Biochemist: The target is SthD, a putative fimbrial protein from Serratia.

Its sequence is: MLRIIRHPALWILCSGLGANGLAQADAVTLNITGNVIAAPCVIDGASSLDIKLDDIVVSKLQKAGDTSPFKSFELKLKDCPAATTKVTASYTGTVSPHYSDSFINTGTAGQLALYVQDGASKTITPNTTRQVDVNSTSKTAVFSQKVQIYSKGSATAGTVIGNIVVSFTYQ

The starting minibinder, 70 residues long, is: QSEEERIMLENILEYLREILGMLHEMKNRVQEALDEDDGEEAEELREIIEEIQEMMEQVFEMIDRIEELL

This is the structural model for those sequences.
Amino acid sequence: MLRIIRHPALWILCSGLGANGLAQADAVTLNITGNVIAAPCVIDGASSLDIKLDDIVVSKLQKAGDTSPFKSFELKLKDCPAATTKVTASYTGTVSPHYSDSFINTGTAGQLALYVQDGASKTITPNTTRQVDVNSTSKTAVFSQKVQIYSKGSATAGTVIGNIVVSFTYQ
Amino acid sequence: QSEEERIMLENILEYLREILGMLHEMKNRVQEALDEDDGEEAEELREIIEEIQEMMEQVFEMIDRIEELL
């Protein structure tokens, strides 16, 4: 009859298990984040591009929806590294109080906004992005845009000033 | 005006502003076609631009009416 829990080792095991008060360990969660990014292209040209709109007589901007002709301009990138295949442009600016799809005019002319399209004639809404492919042969990327004055009606003569910060990210 | 009515009117305004943006983009597309035309279809394209402009004016009027209700 070997099962007599009268074995001294068995009592030691029971005591050891019962005395094992569970220590609650404090823990810290570490949230480690970062990015592995494509290497940048070089901006081909000045880091500040001045776009001069043609003068327009205020009488052409009196009805809501009246517009100036578009002025086209390009943003060019060169020397794109071999691993960089796409470029994303972010168009940061203040939304017009007149049109939610247009940039604010900070000039003195009243009732006007600045409306921008991409090279596919699609609206560039403030604080949105566009992506183009890098030309794998020339290692260049080109963003085509055009801008027009866009009237809410009853425009007043003055200056037109728009500030758009274009930031690039690479894929 | 109930809060529910105010929310409904604000949603209608959002849709009208989206329609206005589409009409403006359409007008610019037709203007682009007009600028490229050697005169063969130019009168028809100008008439289409005027029709789009008239639709935009109607949308502006609807926006104004709804804004007065808010």
């Amino acid at each position: 009859m070997l099962r007599i829990i009268r074995h001294p080792a068995l009592w030691i095991l029971c005591s050891g298990l019962g005395a094992n008060g569970l220590a609650q360990a404090d823990a810290v969660t570490l949230n480690i984040t970062g990015n592995v990014i494509a290497a940048p292209c070089v901006i081909d040209g000045a880091s500040s591009l001045d776009i001069k709109l043609d003068d327009i007589v205020v009488s052409k901007l009196q009805k809501a929806g009246d517009t100036s002709p578009f002025k086209s301009f390009e943003l060019k990138l060169k020397d794109c590294p071999a691993a960089t295949t796409k470029v994303t442009a972010s168009y940061t600016g203040t939304v017009s109080p007149h049109y939610s799809d247009s940039f604010i005019n900070t000039g003195t002319a009243g009732q006007l906004a600045l409306y921008v399209q991409d090279g596919a004639s699609k609206t560039i809404t403030p604080n949105t992005t566009r992506q183009v492919d890098v030309n794998s042969t020339s290692k260049t990327a080109v963003f085509s845009q055009k801008v027009q004055i866009y009237s809410k009606g009853s425009a007043t003569a003055g200056t037109v000033i728009g500030n758009i910060v274009v930031s690039f990210t690479y894929q | 005006q109930s809060e529910e009515e105010r929310i409904m009117l604000e949603n209608i305004l959002e849709y009208l502003r989206e329609i206005l943006g589409m009409l403006h983009e359409m007008k610019n597309r037709v203007q682009e076609a007009l600028d490229e035309d050697d005169g063969e279809e130019a009168e028809e394209l100008r008439e289409i631009i005027e029709e789009i402009q008239e639709m935009m004016e109607q949308v502006f009027e609807m926006i104004d009416r709804i804004e007065e209700l808010l």

What is the site like?

Structural biologist: It combines strands and loops, with aromatic, polar and charged side chains facing two binder helices. The structures are computed, so every effect on binding is a prediction, not a measurement.

Biochemist: What do Gly21→His, Arg29→Glu and Gln53→Lys do to the binder?

Structural biologist: On helix 1, Gly21 grazes target Asp101, and Arg29 sits near the like-charged target Lys122. On helix 2, Gln53 hydrogen-bonds to the backbone of target Ala64. The design greatly underperforms the start in silico. His21 hydrogen-bonds to target Asp101, Glu29 has no steady partner, and Lys53 trades the backbone bond for a salt bridge with target Asp66. That trade may be costly, but no substitution is isolated.

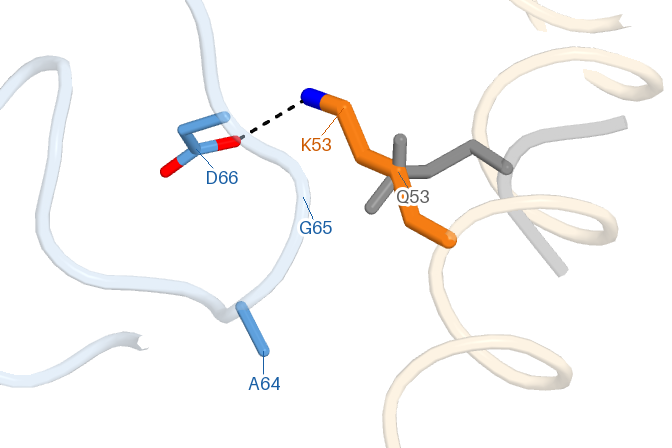
Gln53→Lys beside target Ala64, Gly65 and Asp66, with the old side chain gray, the new one orange and target residues blue. Each close-up shows one of several predicted models, with close polar atoms joined by dashes; some don't hold up in repeat predictions, and the text doesn't count them.

Biochemist: What about Gly21→His with Asn28→Ile and Glu67→Lys?

Structural biologist: Gly21 skims target Asp101, Asn28 touches target Phe70 and hydrogen-bonds to target Gln148, and Glu67 has no lasting contact. This design outperforms the start in silico and becomes the running best. His21 bonds to target Asp101 and touches target Thr123, Ile28 rests against target Phe70 and Tyr115, and Lys67 stays free. A hydrophobic side chain plausibly suits those aromatic rings, though His21 may share the credit.

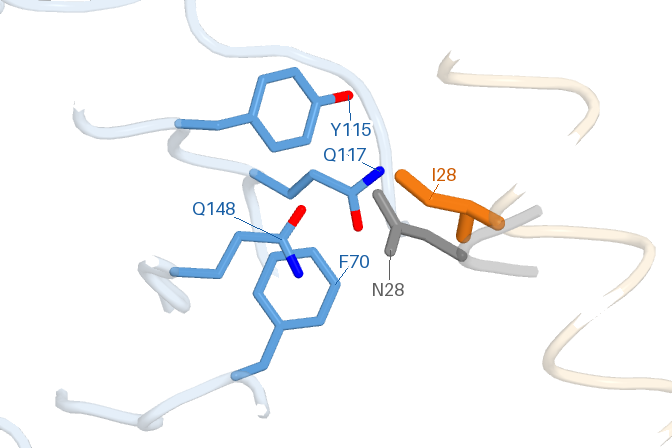
Asn28→Ile among target Phe70, Tyr115, Gln117 and Gln148.

Biochemist: And Glu54→Asp on that background?

Structural biologist: Glu54, on helix 2, has no steady target contact. The design ties with the running best in silico and is not kept. Asp54 only brushes target Lys63, suggesting a peripheral position.

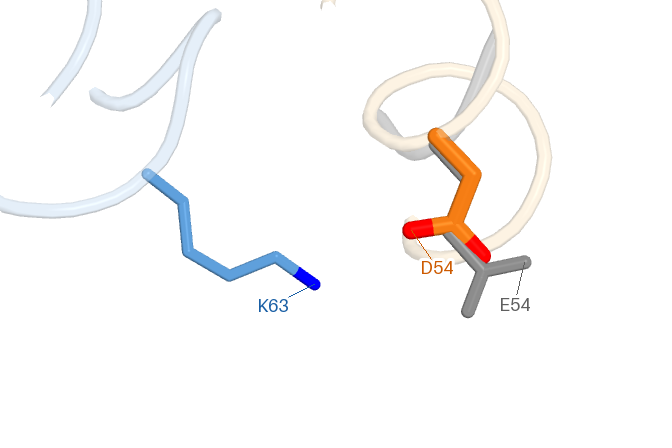
Glu54→Asp near target Lys63.

Biochemist: How do Ile28→Val and Glu57→Ala fare?

Structural biologist: Ile28 lies against target Phe70 and Tyr115, while Glu57 grazes target Ala64. In silico, the pair underperforms the running best by a wide margin. Val28 hardly reaches target Tyr115 and Gln117, Ala57 still grazes target Ala64, and binder His24 loses its bond to target Gln148. Valine may be too short, although Ala57 could also contribute.

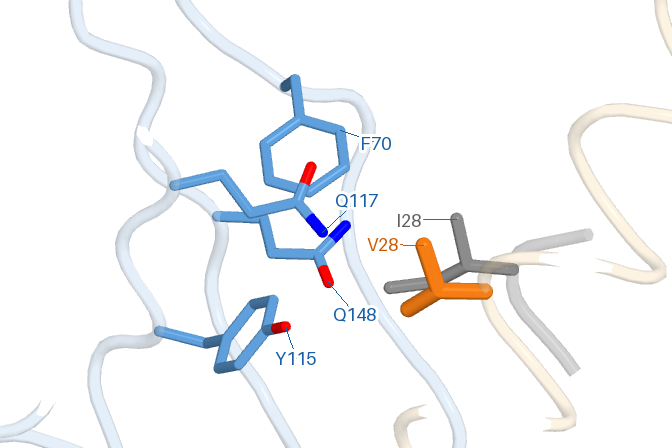
Ile28→Val among target Phe70, Tyr115, Gln117 and Gln148.

Biochemist: What happens with Arg17→Glu, His24→Val and Phe60→Asn?

Structural biologist: Arg17 touches target Ser100. His24 meets target Tyr115 and Tyr150, hydrogen-bonding to the latter and to target Gln148. Phe60 contacts target Ala64, Tyr99 and Lys152. The design heavily underperforms in silico. The binder shifts: Val24 touches target Gly65, Asn60 bonds to target Tyr99 and Lys152, and Glu17 bonds to target Ser100 but approaches negatively charged target Asp101. Repulsion and the loss of His24's network may outweigh the new bonds.

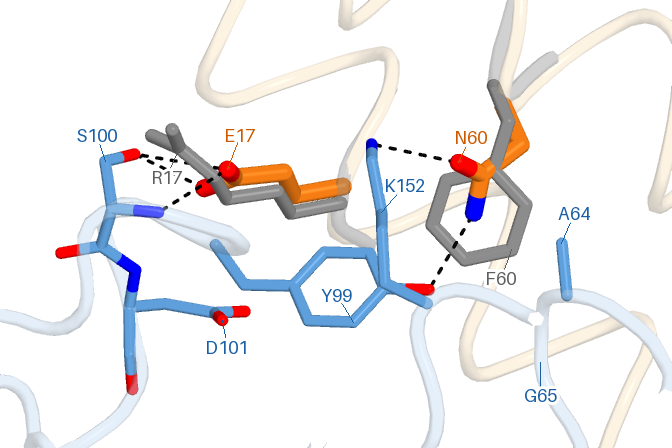
Phe60→Asn and Arg17→Glu near target Tyr99, Ser100, Asp101 and Lys152, with the old binder overlaid on the new pose.

Biochemist: And Glu25→Leu with Gln53→Arg?

Structural biologist: Glu25 hydrogen-bonds to target Thr123, and Gln53 to target Asp66 and the target's Ala64 backbone. Against the running best, this greatly underperforms in silico. Leu25 makes only glancing contacts, while Arg53 forms a salt bridge with target Asp66 but lies against positively charged target Lys63. Lost hydrogen bonds and repulsion are both plausible causes.

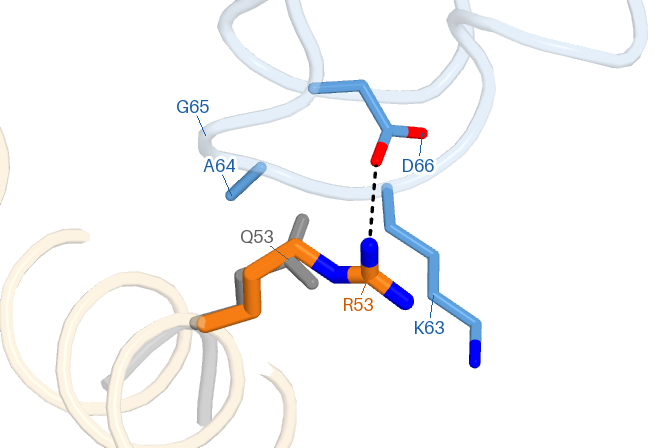
Gln53→Arg beside target Lys63, Ala64, Gly65 and Asp66.

Biochemist: What about Met56→Arg and Glu57→Ile?

Structural biologist: Met56 nestles against target Gly65, Tyr99 and Tyr150, and Glu57 skims target Ala64. The design underperforms severely in silico. It cannot be placed reliably, so its contacts are unknown. Putting a charge into methionine's snug position may be unfavorable.

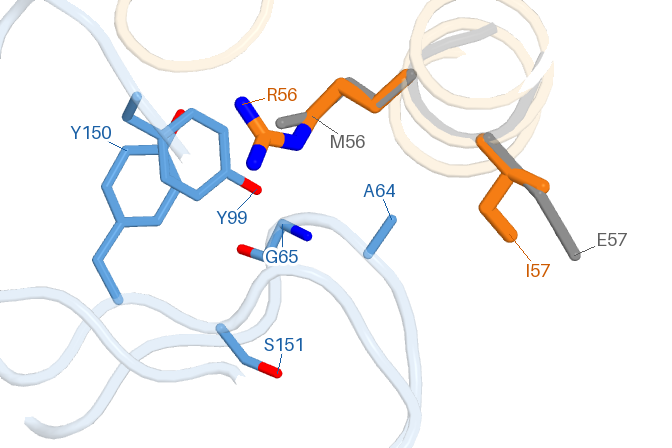
Met56→Arg and Glu57→Ile, overlaid on the earlier pose, near target Ala64, Gly65, Tyr99 and Tyr150.

Biochemist: And Arg17→His with Met22→Val?

Structural biologist: Both are on helix 1, where Arg17 touches target Ser100 and Met22 has no steady partner. The pair outperforms the running best in silico, and both carry forward. His17 still touches target Ser100 and Val22 remains free, so the contacts do not explain the gain.

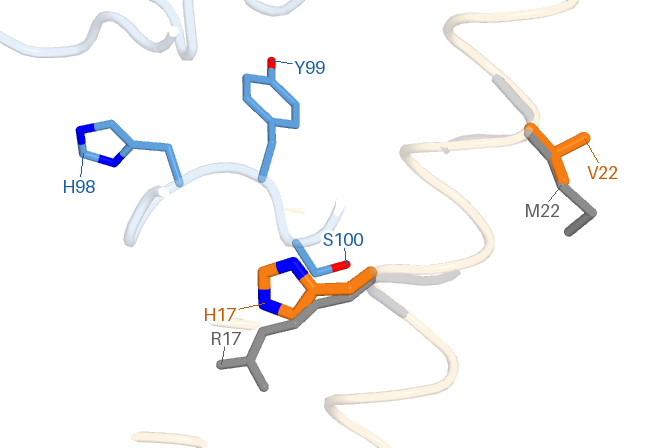
Arg17→His and Met22→Val with target His98, Tyr99 and Ser100.

Biochemist: What does Glu57→Gly do alone?

Structural biologist: Glu57 lightly touches target Lys63 and Ala64. In silico, the design falls far short, underperforming the new running best. Gly57 still grazes target Ala64, while binder Met56 loses contact with target Ala64 and Tyr99. Glutamate seems to matter more than its faint contacts explain, perhaps by supporting this stretch of helix.

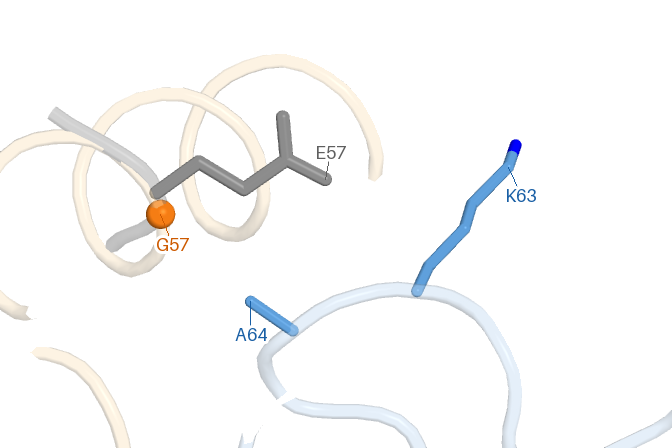
Glu57→Gly beside target Lys63 and Ala64.

Biochemist: How about Glu50→Trp, Gln53→Met and Phe60→Trp?

Structural biologist: Glu50 has no lasting contact, Gln53 engages target Lys63, Ala64 and Asp66, and Phe60 meets target Ala64, Tyr99 and Lys152. Together they underperform drastically in silico. No dependable binding arrangement emerges. Added bulk or the loss of Gln53's hydrogen bonds could be responsible.

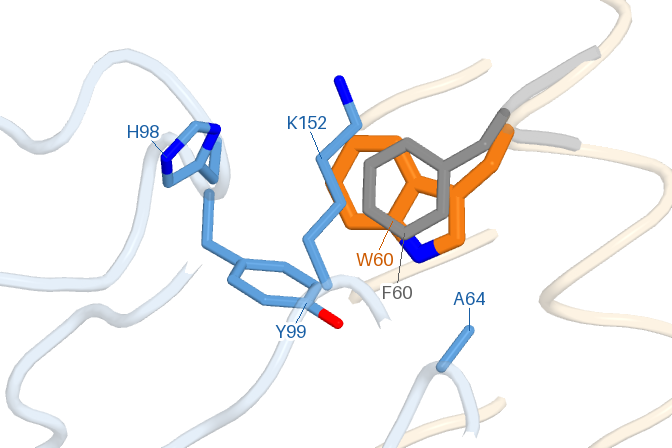
Phe60→Trp, overlaid on the earlier pose, near target Ala64, His98, Tyr99 and Lys152.

Biochemist: And Glu50→Lys with Lys67→Asn?

Structural biologist: On helix 2, Glu50 is unengaged and Lys67 brushes target Pro97. The result is about level in silico, so the running best stands. Neither new residue holds a target contact, suggesting little depends on them here.

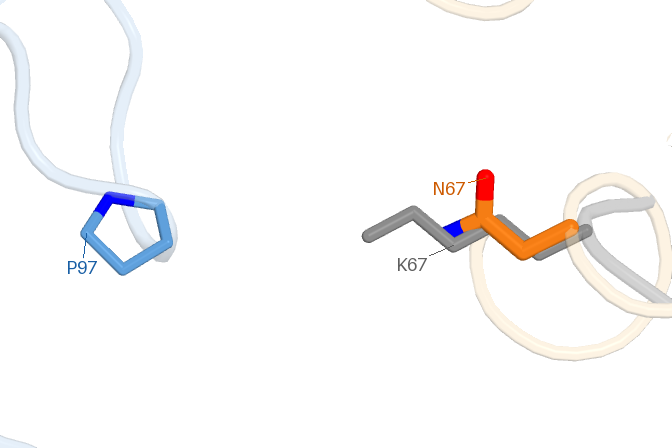
Lys67→Asn near target Pro97.

Biochemist: What comes of His17→Trp, Glu57→Asp and Phe60→Asn?

Structural biologist: His17 touches target Ser100, Glu57 skims target Lys63 and Ala64, and Phe60 rests on target Ala64, Tyr99 and Lys152. This design greatly underperforms in silico. Its placement is too uncertain to assign contacts. Both Asn60 designs fare poorly, hinting at a hydrophobic preference, but each carries other substitutions.

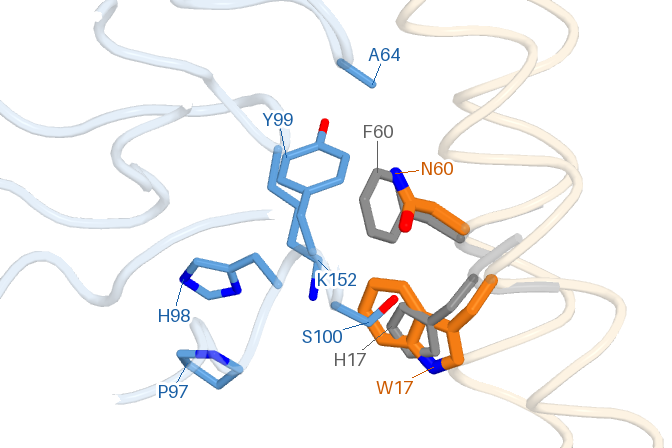
Phe60→Asn and His17→Trp, overlaid on the earlier pose, near target Ala64, Tyr99, Ser100 and Lys152.

Biochemist: And Glu25→Pro with Asp64→Leu?

Structural biologist: Glu25 now grazes target Tyr115 and Thr123, and binder Asp64 just reaches target Lys152. In silico, the pair underperforms by a large margin. No convincing pose is found. Proline lacks a backbone amide hydrogen and may disrupt helix 1, though losing the acid near target Lys152 could also hurt.

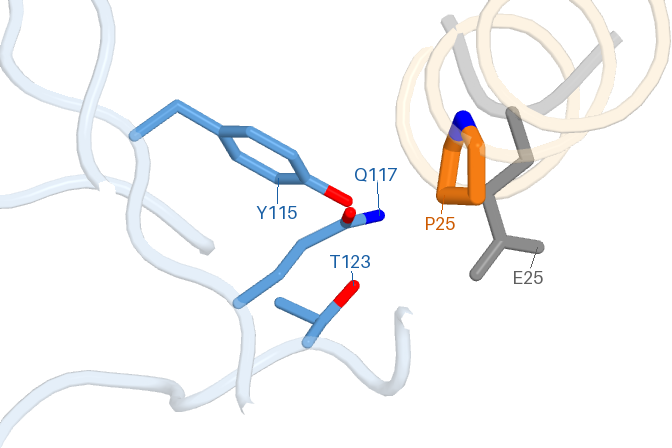
Glu25→Pro near target Tyr115, Gln117 and Thr123.

Biochemist: What does Phe60→Leu do?

Structural biologist: Phe60 contacts target Ala64, Tyr99 and Lys152. The design outperforms the running best in silico and replaces it. Leu60 keeps target Tyr99 and Lys152, and binder Lys67 gains a hydrogen bond to the target's Pro97 backbone, although binder Lys27 and Met56 lose some packing. A smaller side chain that remains hydrophobic may fit better between these loops.

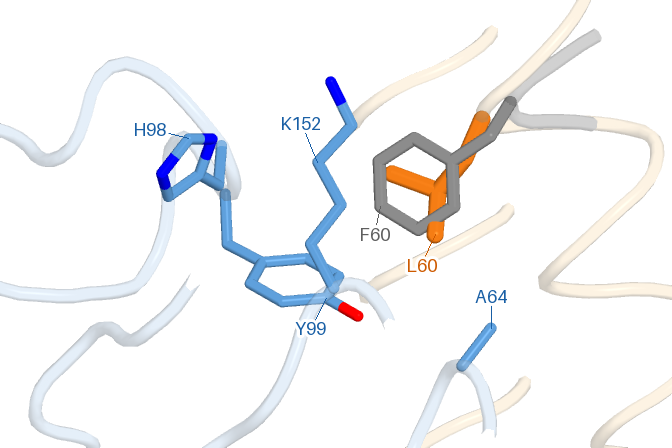
Phe60→Leu among target Ala64, His98, Tyr99 and Lys152.

Biochemist: And Lys27→Ala?

Structural biologist: Lys27, on helix 1, hydrogen-bonds to the backbone of target Gly65. With alanine, the design heavily underperforms the running best in silico. Ala27 has no steady target contact, suggesting that the bond is an important anchor.

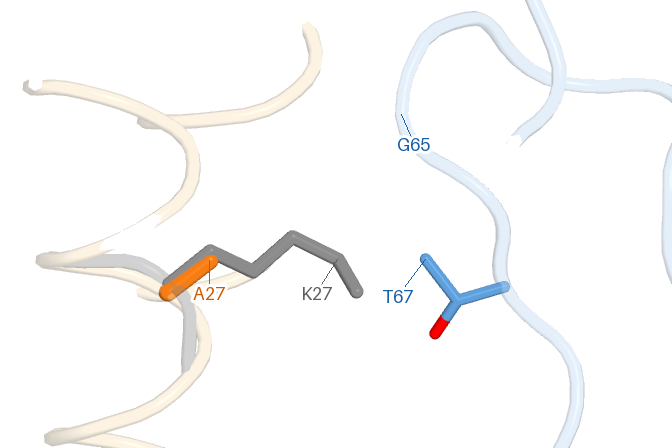
Lys27→Ala beside target Gly65 and Thr67.

Biochemist: What about Gln53→Phe?

Structural biologist: Gln53 bonds to target Asp66 and the target's Ala64 backbone. This substitution underperforms sharply in silico. The binder shifts, and Phe53 leans on target Lys63 and Ala64. Its ring cannot make glutamine's hydrogen bonds, which likely explains the loss.

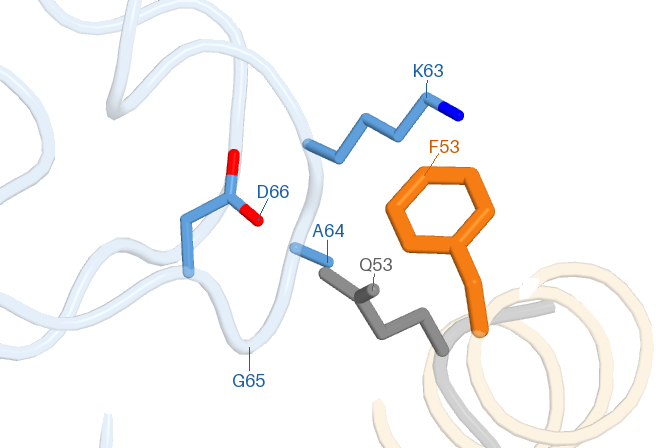
Gln53→Phe beside target Lys63, Ala64, Gly65 and Asp66.

Biochemist: Which design is best overall?

Structural biologist: The one carrying Arg17→His, Gly21→His, Met22→Val, Asn28→Ile, Phe60→Leu and Glu67→Lys. It far outperforms the start in silico, with a confidently predicted interface.

Its sequence is: QSEEERIMLENILEYLHEILHVLHEMKIRVQEALDEDDGEEAEELREIIEEIQEMMEQVLEMIDRIKELL

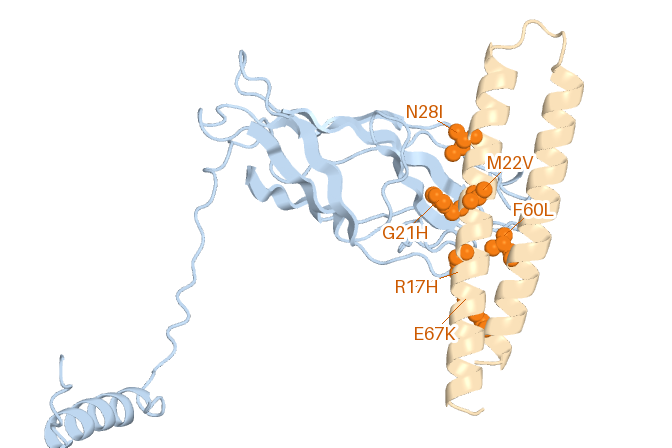
The whole final complex, with the target pale blue, the binder pale orange and side chains that differ from the start as orange spheres.

Biochemist: So what does this target want from a binder?

Structural biologist: The predictions favor medium-sized hydrophobic side chains against its aromatic rings: Ile28 on target Phe70 and Tyr115, Met56 on target Tyr150, and Leu20 and Leu60 on target Tyr99. They also favor hydrogen-bonding groups: Lys27 and neutral Gln53 for the target's Ala64 to Asp66 loop, His24 for target Gln148 and Tyr150, His17 and His21 for target Ser100 and Asp101, and Glu25 for target Thr123.

Single substitutions argue against alanine at binder position 27, phenylalanine at 53 and glycine at 57. Less directly, combined substitutions warn against positive charge at 53 or 56, valine at 24 or 28, proline at 25, and asparagine or tryptophan at 60.